Side-chain swaps in a minibinder against a Brevibacillus LytTR-type domain

The target was an HTH LytTR-type domain-containing protein from Brevibacillus, or possibly one domain of it, and the starting design was a minibinder of 85 residues. All structures and binding effects described here were computed, and none was measured.

Target sequence: MKIPLFRKGFEEDGIYWVDLPQEITYLSHSKNKIEIHTEDDVYYMLTTLEDWKKVLKPYGFEKLDVGNIVNMNKVVSFDEKAQKVYFEEAPTKQSKFADVARVHISKLNHVKRLKK

Starting design: SKKLKKKRYNYAAAILTHAILVAFQLDNSGIVSAEDAQKFLKFFGEKGDAVLKGKLKVDLDSPDVYQEMRDEINKEALKLIKKYQ

A model of the two together, with the target as the first chain:
């Protein structure tokens, strides 16, 4: 379903229609806002992660840390030492990532571990 | 003017937030089709955009303006559910 969101830094341009679950990689809490991440962009929502957790569960989203909800269909790799998942095979310092709490690592048994 | 733009943004954000959550509840209900849930969200998304841009006049200083908006969204959702029952 396409959902109408405000794009971070471009709020005065109006709404952007973003396809869930196809375009959304993860949601995270930052300050007093919910950030909704796509591959290239960030959007804002004024609700709670708990509200979104219920809505997104049927679409393959999981909580991996206290401050996030992650689209498991877009996870490509897991750095087990750093406890971070990435959404691309060869992540860099600029690559988007989501933190993983130790209690949630078992949700990642199928995910490729990064060598380092 | 800057204060008015911020009031429009906050109200539009509230429309979008509530309408999105309700649209997913409709889609997950097993009662309302995905197409109708999308049409519902499009209607309120476009309303929010029009408020943001000043194309739709709303009394943003009315003490009940946010509650009236939520009630409107909920009422339209209930109307949509009743079409299928």
């Amino acid at each position: 379903m396409k959902i109408p969101l405000f794009r971070k830094g471009f709020e005065e341009d109006g709404i952007y229609w973003v396809d869930l679950p196809q375009e959304i990689t993860y949601l995270s809490h930052s300050k007093n806002k919910i950030e909704i991440h796509t591959e290239d962009d960030v959007y804002y929502m004024l609700t709670t992660l708990e509200d979104w957790k219920k809505v997104l569960k049927p679409y393959g989203f999981e909580k991996l840390d206290v401050g996030n909800i992650v689209n498991m269909n877009k996870v490509v790799s897991f750095d087990e030492k750093a406890q971070k998942v990435y959404f691309e095979e060869a992540p860099t310092k600029q690559s988007k990532f989501a933190d993983v709490a130790r209690v949630h690592i078992s949700k990642l048994n199928h995910v490729k571990r990064l060598k380092k | 003017s800057k204060k008015l733009k911020k009031k429009r943004y906050n109200y539009a954000a509230a429309i979008l937030t509530h309408a999105i959550l309700v649209a997913f509840q409709l889609d997950n209900s097993g009662i309302v089709s995905a197409e109708d849930a999308q049409k519902f969200l499009k209607f309120f998304g476009e309303k929010g955009d029009a408020v943001l841009k000043g194309k739709l006049k709303v009394d943003l200083d009315s003490p009940d303006v946010y509650q009236e908006m939520r009630d409107e969204i909920n009422k339209e959702a209930l109307k949509l559910i009743k079409k299928y029952q």

The design lay against the target with two helices. Along helix 1, binder Y9, A13 and L16 gathered around the target's strand residue F6, while binder T17, I20 and L21 covered a patch that included target M45, T47, D51 and W52. Further along, binder F24 sat among hydrophobic target side chains, and binder D27 formed a hydrogen bond with target Y59.

From helix 2, binder Q38 and D49 made hydrogen bonds to the backbone of target K2 and I15, respectively. Binder L41 rested on target M1, I3 and P4, and binder L52 on target F6 and G14. Each mutant was built from the current lead, the best design up to that point, and every swap refers to a binder position.

Mutant 1. With K42E in helix 2, predicted affinity was higher. The lysine had only grazed the target's strand residue W17, whereas the glutamate settled against it. Either the closer fit or the reversed charge may have helped, and this mutant became the current lead.

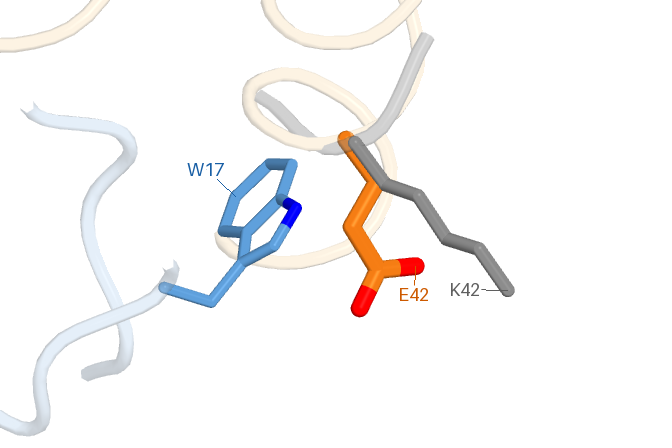
K42E beside target W17, with the old side chain in gray, the new one in orange and the target in blue. These views use one predicted model apiece and draw its polar contacts as dashes; the description keeps to bonds found in a majority of the models.

Mutant 2. The swap F24I in helix 1 left predicted affinity about the same. Phenylalanine had reached target M1, I3, L20, W52, V55 and Y59, of which the smaller isoleucine kept L20, W52 and V55. Binder L21 also lost contact with target D51. The aromatic ring appeared dispensable, but the swap was not kept.

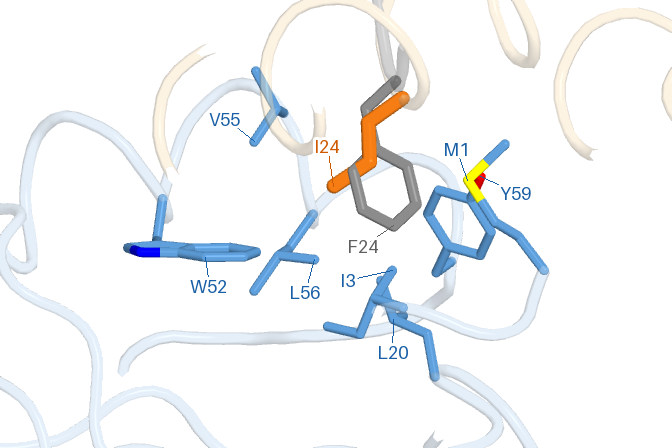
F24I among target M1, I3, L20, W52, V55, L56 and Y59.

Mutant 3. The modelled interface improved with L21K in helix 1. Leucine had lain against the target's helical D51 and V55, while lysine only brushed target D51 and W52. Elsewhere, binder L16 gained contact with target I15. A flexible, positive side chain plausibly suited the neighborhood of an aspartate better than a hydrophobic one, although no salt bridge appeared in this model. L21K joined K42E in the current lead.

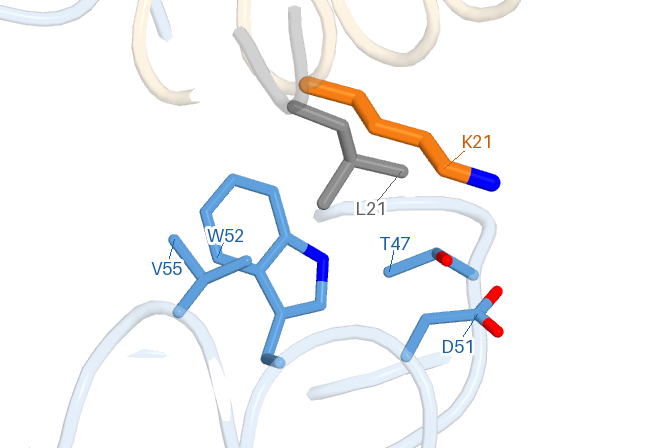
L21K with target T47, D51, W52 and V55.

Mutant 4. At the same position, K21F gave a much lower predicted affinity. The ring pressed against target T47, D51, W52 and V55, where lysine had made only light contact. However, binder A12 and A13 came away from target F6, and binder L16 from target I15. Making room for the ring may have shifted helix 1, so that local gains were paid for further along it.

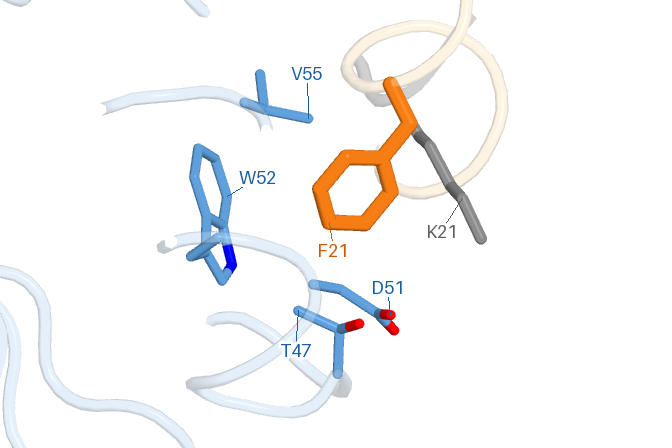
K21F with target T47, D51, W52 and V55.

Mutant 5. When Q38F and L41E were made together in helix 2, the modelled interface deteriorated sharply. The binder could no longer be placed reliably, so its new contacts were unknown. A phenylalanine side chain cannot replace glutamine's hydrogen bond to the backbone of target K2, and glutamate would bring a charge to the hydrophobic target residues M1, I3 and P4. Either swap could have been responsible.

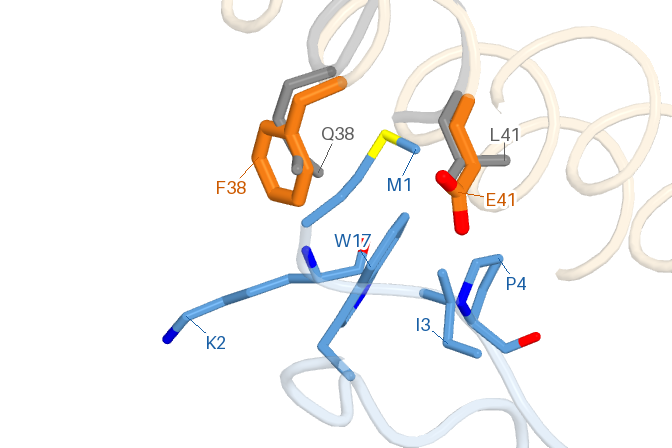
Q38F and L41E laid onto the earlier design's pose, near target M1, K2, I3, P4 and W17.

Mutant 6. G45Y, also in helix 2, made predicted affinity far lower. Glycine had sat just within reach of target P4, I15 and W17, and the tyrosine mutant yielded no trustworthy arrangement of the complex. The helix probably passed too close to the target here to admit a large ring.

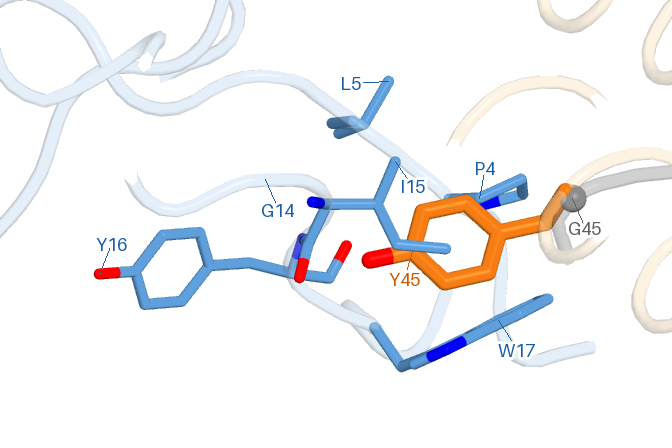
G45Y laid onto the earlier design's pose, near target P4, I15, W17 and their neighbors.

Mutant 7. Predicted affinity was much lower with Y9W in helix 1. Tryptophan retained tyrosine's contacts with target F6 and E11 and extended to target Y44. Meanwhile, binder A12 lost target F6 and binder L16 lost target I15, which suggested that the larger ring disturbed the seating of the helix.

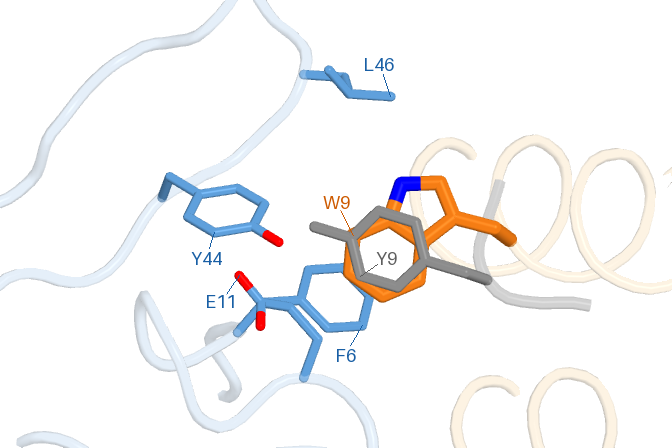
Y9W beside target F6, E11, Y44 and L46.

Mutant 8. E42K restored the original lysine, and the modelled interface was essentially unchanged in quality. Contact with target W17 became slight again, while binder K21 settled onto target W52. That gain may have offset the loss, but the advantage of glutamate seemed to depend on the rest of the design. The current lead kept E42.

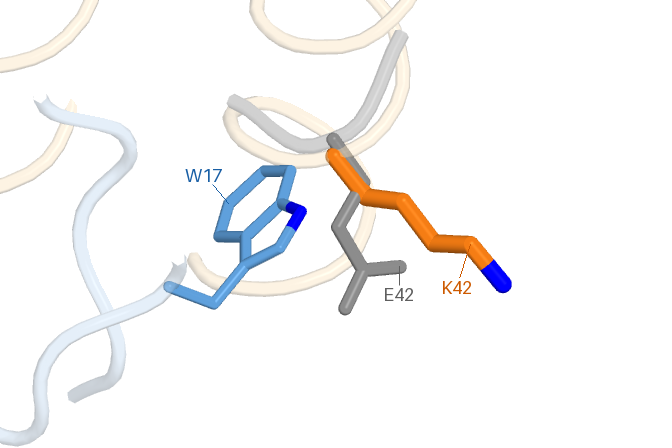
E42K beside target W17.

Mutant 9. With L16F in helix 1, the modelled interface deteriorated greatly. Phenylalanine met target P4, F6 and I15, just as leucine had, and binder D27 gained target M1. Yet binder Y9 lost target E11, and binder A12 and A13 lost target F6. The rigid ring may have acted as a wedge, lifting the early turns of the helix.

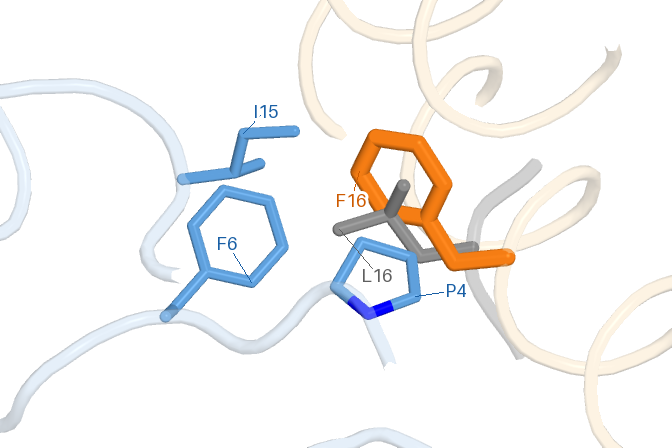
L16F against target P4, F6 and I15.

Mutant 10. The pair Q38M and L41V gave a far lower predicted affinity. No dependable binding position emerged, leaving only chemistry as a guide. Methionine resembles glutamine in length but lacks the amide that bonded to target K2, and valine is shorter than leucine and less favorable in a helix. The two effects could not be separated.

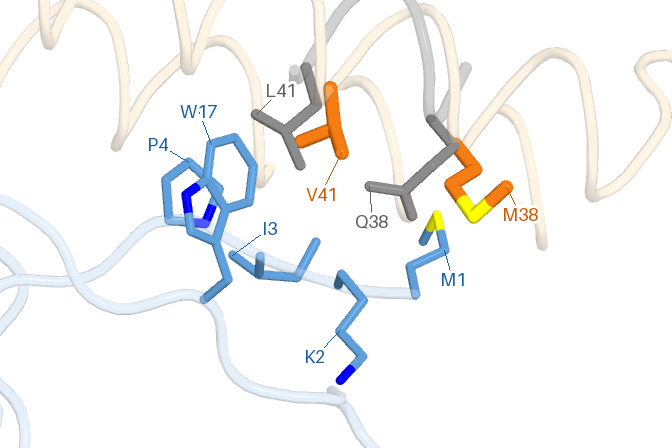
Q38M and L41V with target M1, K2, I3, P4 and W17.

Mutant 11. Combining Y9N in helix 1 with Q38F in helix 2 made the modelled interface deteriorate severely. The complex was too uncertain for contacts to be read. The swaps removed both the ring that had rested on target F6 and E11 and the amide that had bonded to target K2, and either loss may have mattered.

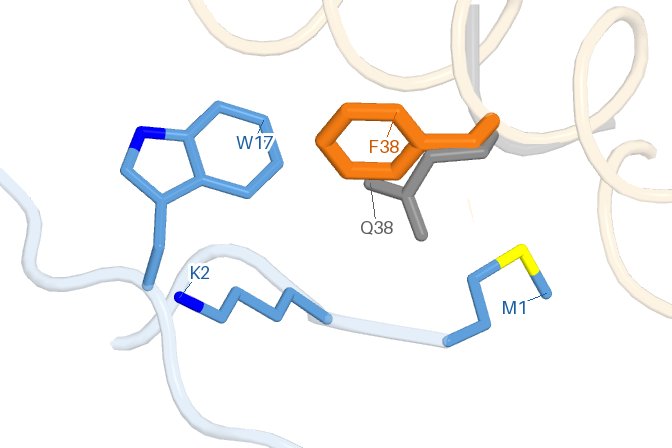
Q38F near target M1, K2 and W17.

Mutant 12. Y9L and K21L, both in helix 1, gave a lower predicted affinity. Binder L9 held target F6 but not E11, and binder L21 leaned on target D51. Binder F24, D27 and N28 gained target L56, M1 and Y59, respectively, while binder A12, L16 and A23 lost target F6, I15 and M1. Given mutant 3, removing the lysine was a plausible cause, although neither swap was isolated here.

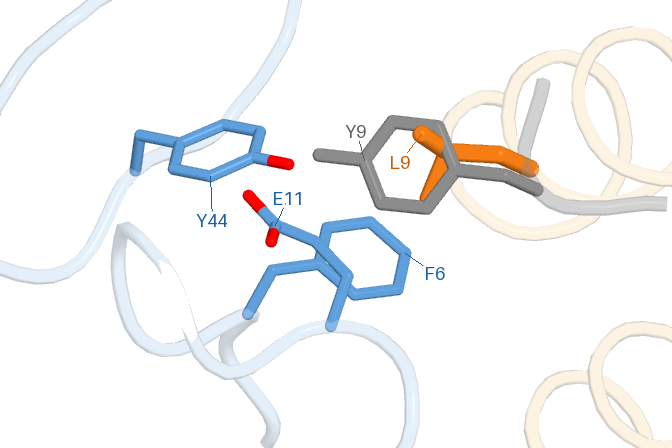
Y9L beside target F6, E11 and Y44.

Mutant 13. F24I was made again, now in a design carrying K21, and predicted affinity was higher. Isoleucine gave up the ring's contacts with target M1 and I3 but held target L20, W52, V55 and, this time, Y59. Binder D27 picked up target M1. Only position 21 distinguished this design from mutant 2, so the lysine a turn away may have let the smaller side chain seat better. F24I entered the current lead.

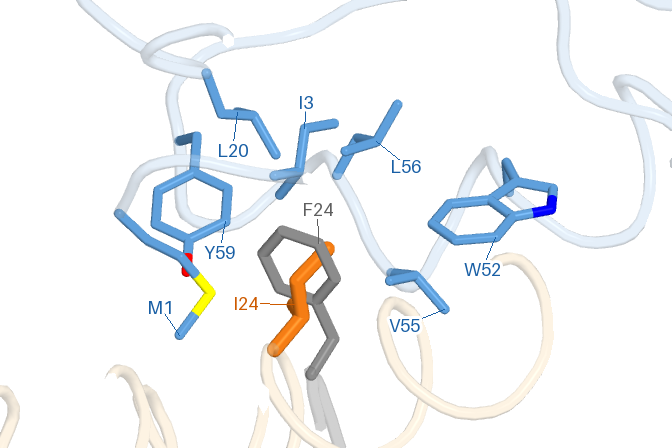
F24I surrounded by target M1, I3, L20, W52, V55, L56 and Y59.

Mutant 14. After D49E in helix 2, predicted affinity stayed about level. The longer acid preserved the hydrogen bond to the backbone of target I15 and also reached the adjacent loop residue G14, while binder L16 lost target I15. Either acid seemed able to serve, and D49 stayed in the current lead.

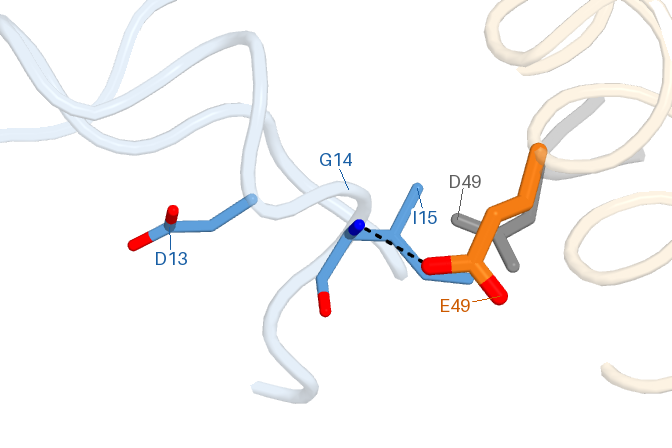
D49E alongside target D13, G14 and I15.

Mutant 15. With Q38V alone, the modelled interface deteriorated markedly, and the binder's placement became unreliable. Valine is short, branched and nonpolar, with no side-chain group to bond to the backbone of target K2. Losing that bond was a reasonable explanation, consistent with the paired mutants that carried phenylalanine or methionine here.

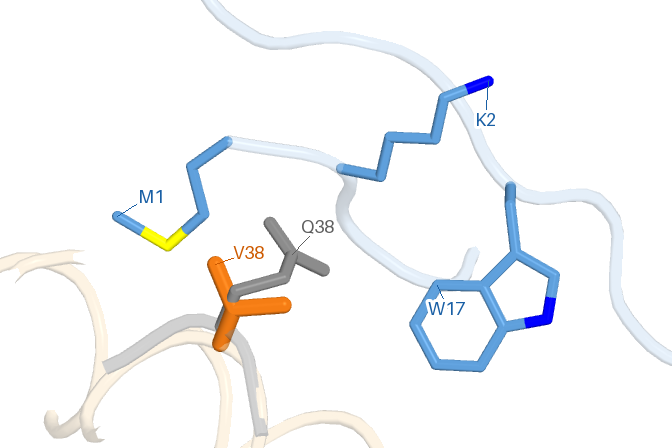
Q38V near target M1, K2 and W17.

Mutant 16. Predicted affinity was far lower when Y9E and D27L were combined in helix 1. The model offered no credible docking to inspect. Glutamate would have put a negative charge beside target F6 and the acidic E11, while leucine could not keep aspartate's hydrogen bond to target Y59. The share of each swap remained unknown.

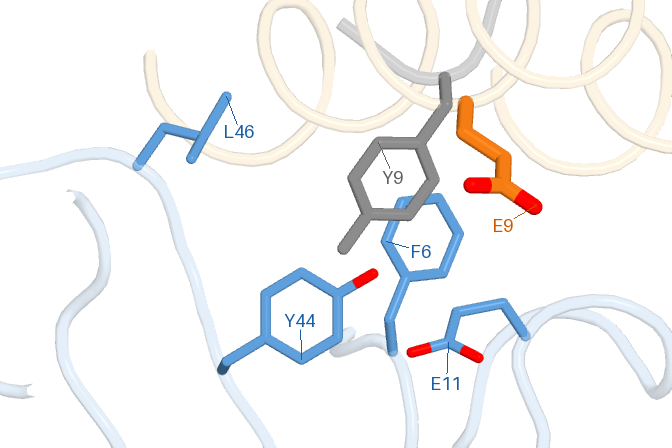
Y9E with target F6, E11, Y44 and L46.

Mutant 17. With Y9L and I24A together in helix 1, the modelled interface improved greatly. Leucine kept target F6 and released E11. Where isoleucine had nestled among target L20, W52, V55 and Y59, alanine only skimmed target M1, V55 and Y59. Binder K21 now formed a salt bridge with target D51, binder L16 traded target I15 for M45, and binder A12 lost target F6. Smaller, helix-favoring residues may have let the helix settle differently, though neither swap could be credited alone. Both passed into the current lead.

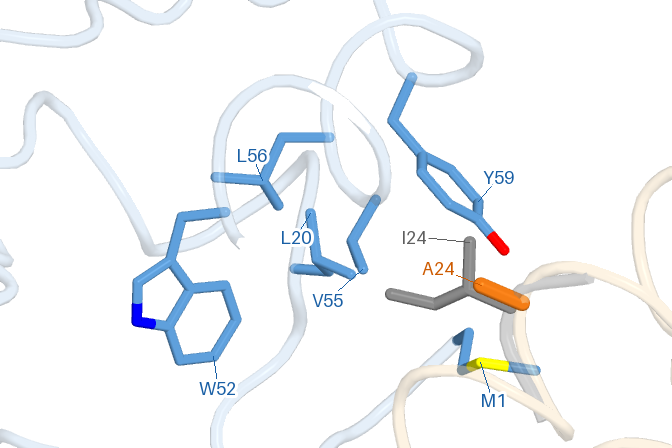
I24A among target M1, L20, W52, V55, L56 and Y59.

Mutant 18. N28V in helix 1 and L52I in helix 2 together gave a lower predicted affinity. Asparagine had touched target P58 and hydrogen-bonded to target Y59, and valine touched these loop residues without the bond. Isoleucine met target F6 and G14 as leucine had. The missing hydrogen bond was one possible cause, and the altered branching at binder position 52 was another. Neither swap was kept.

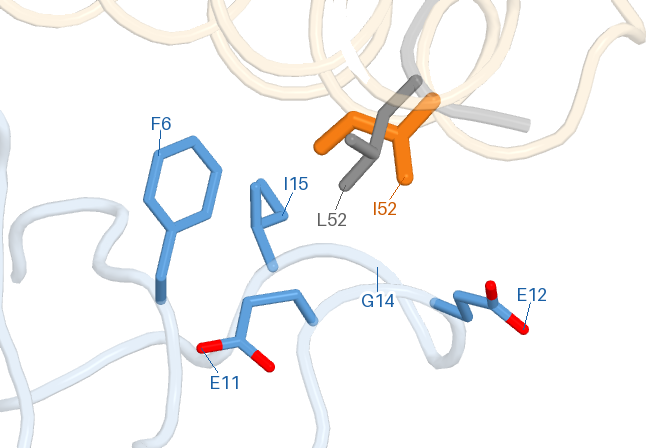
L52I near target F6, E11, E12, G14 and I15.

The best design overall was mutant 17, which differed from the start by Y9L, L21K, F24A and K42E. Its predicted affinity was far higher than that of the starting design, and its interface was modelled with confidence.

Final design: SKKLKKKRLNYAAAILTHAIKVAAQLDNSGIVSAEDAQKFLEFFGEKGDAVLKGKLKVDLDSPDVYQEMRDEINKEALKLIKKYQ

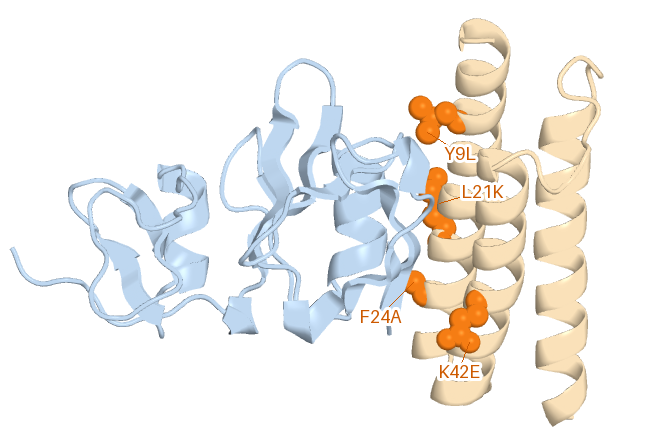
The whole final complex, with the target in pale blue, the binder in pale orange and the side chains that differ from the start as orange spheres.

Against this target, the predictions favored a hydrophobic face built from modest side chains. Binder L9, A13, L16 and L52 surrounded target F6, while binder I20 and L41 covered target I3 and P4. Binder position 24 needed no aromatic ring despite its hydrophobic surroundings: isoleucine outperformed phenylalanine once K21 was present, and alanine did best in combination with L9.

Around that face, the predictions favored polar side chains with specific partners. Glutamine at binder position 38, bonded to the backbone of target K2, was the clearest case, since every mutant without it had far lower predicted affinity. Lysine was preferred at binder position 21, opposite target D51. Either acid served at binder position 49, and glutamate at 42 had a less consistent advantage. The final model also had hydrogen bonds from binder D27 and N28 to target Y59 and a salt bridge from binder K5 to target E12, although these were never tested singly.

The predictions argued against added aromatic bulk at binder positions 9, 16, 21 and 45, and against trading hydrogen-bonding side chains for nonpolar ones. A larger residue could touch more of the target while its neighbors came away, so the favored side chains were those that seemed to let both helices lie close to the surface.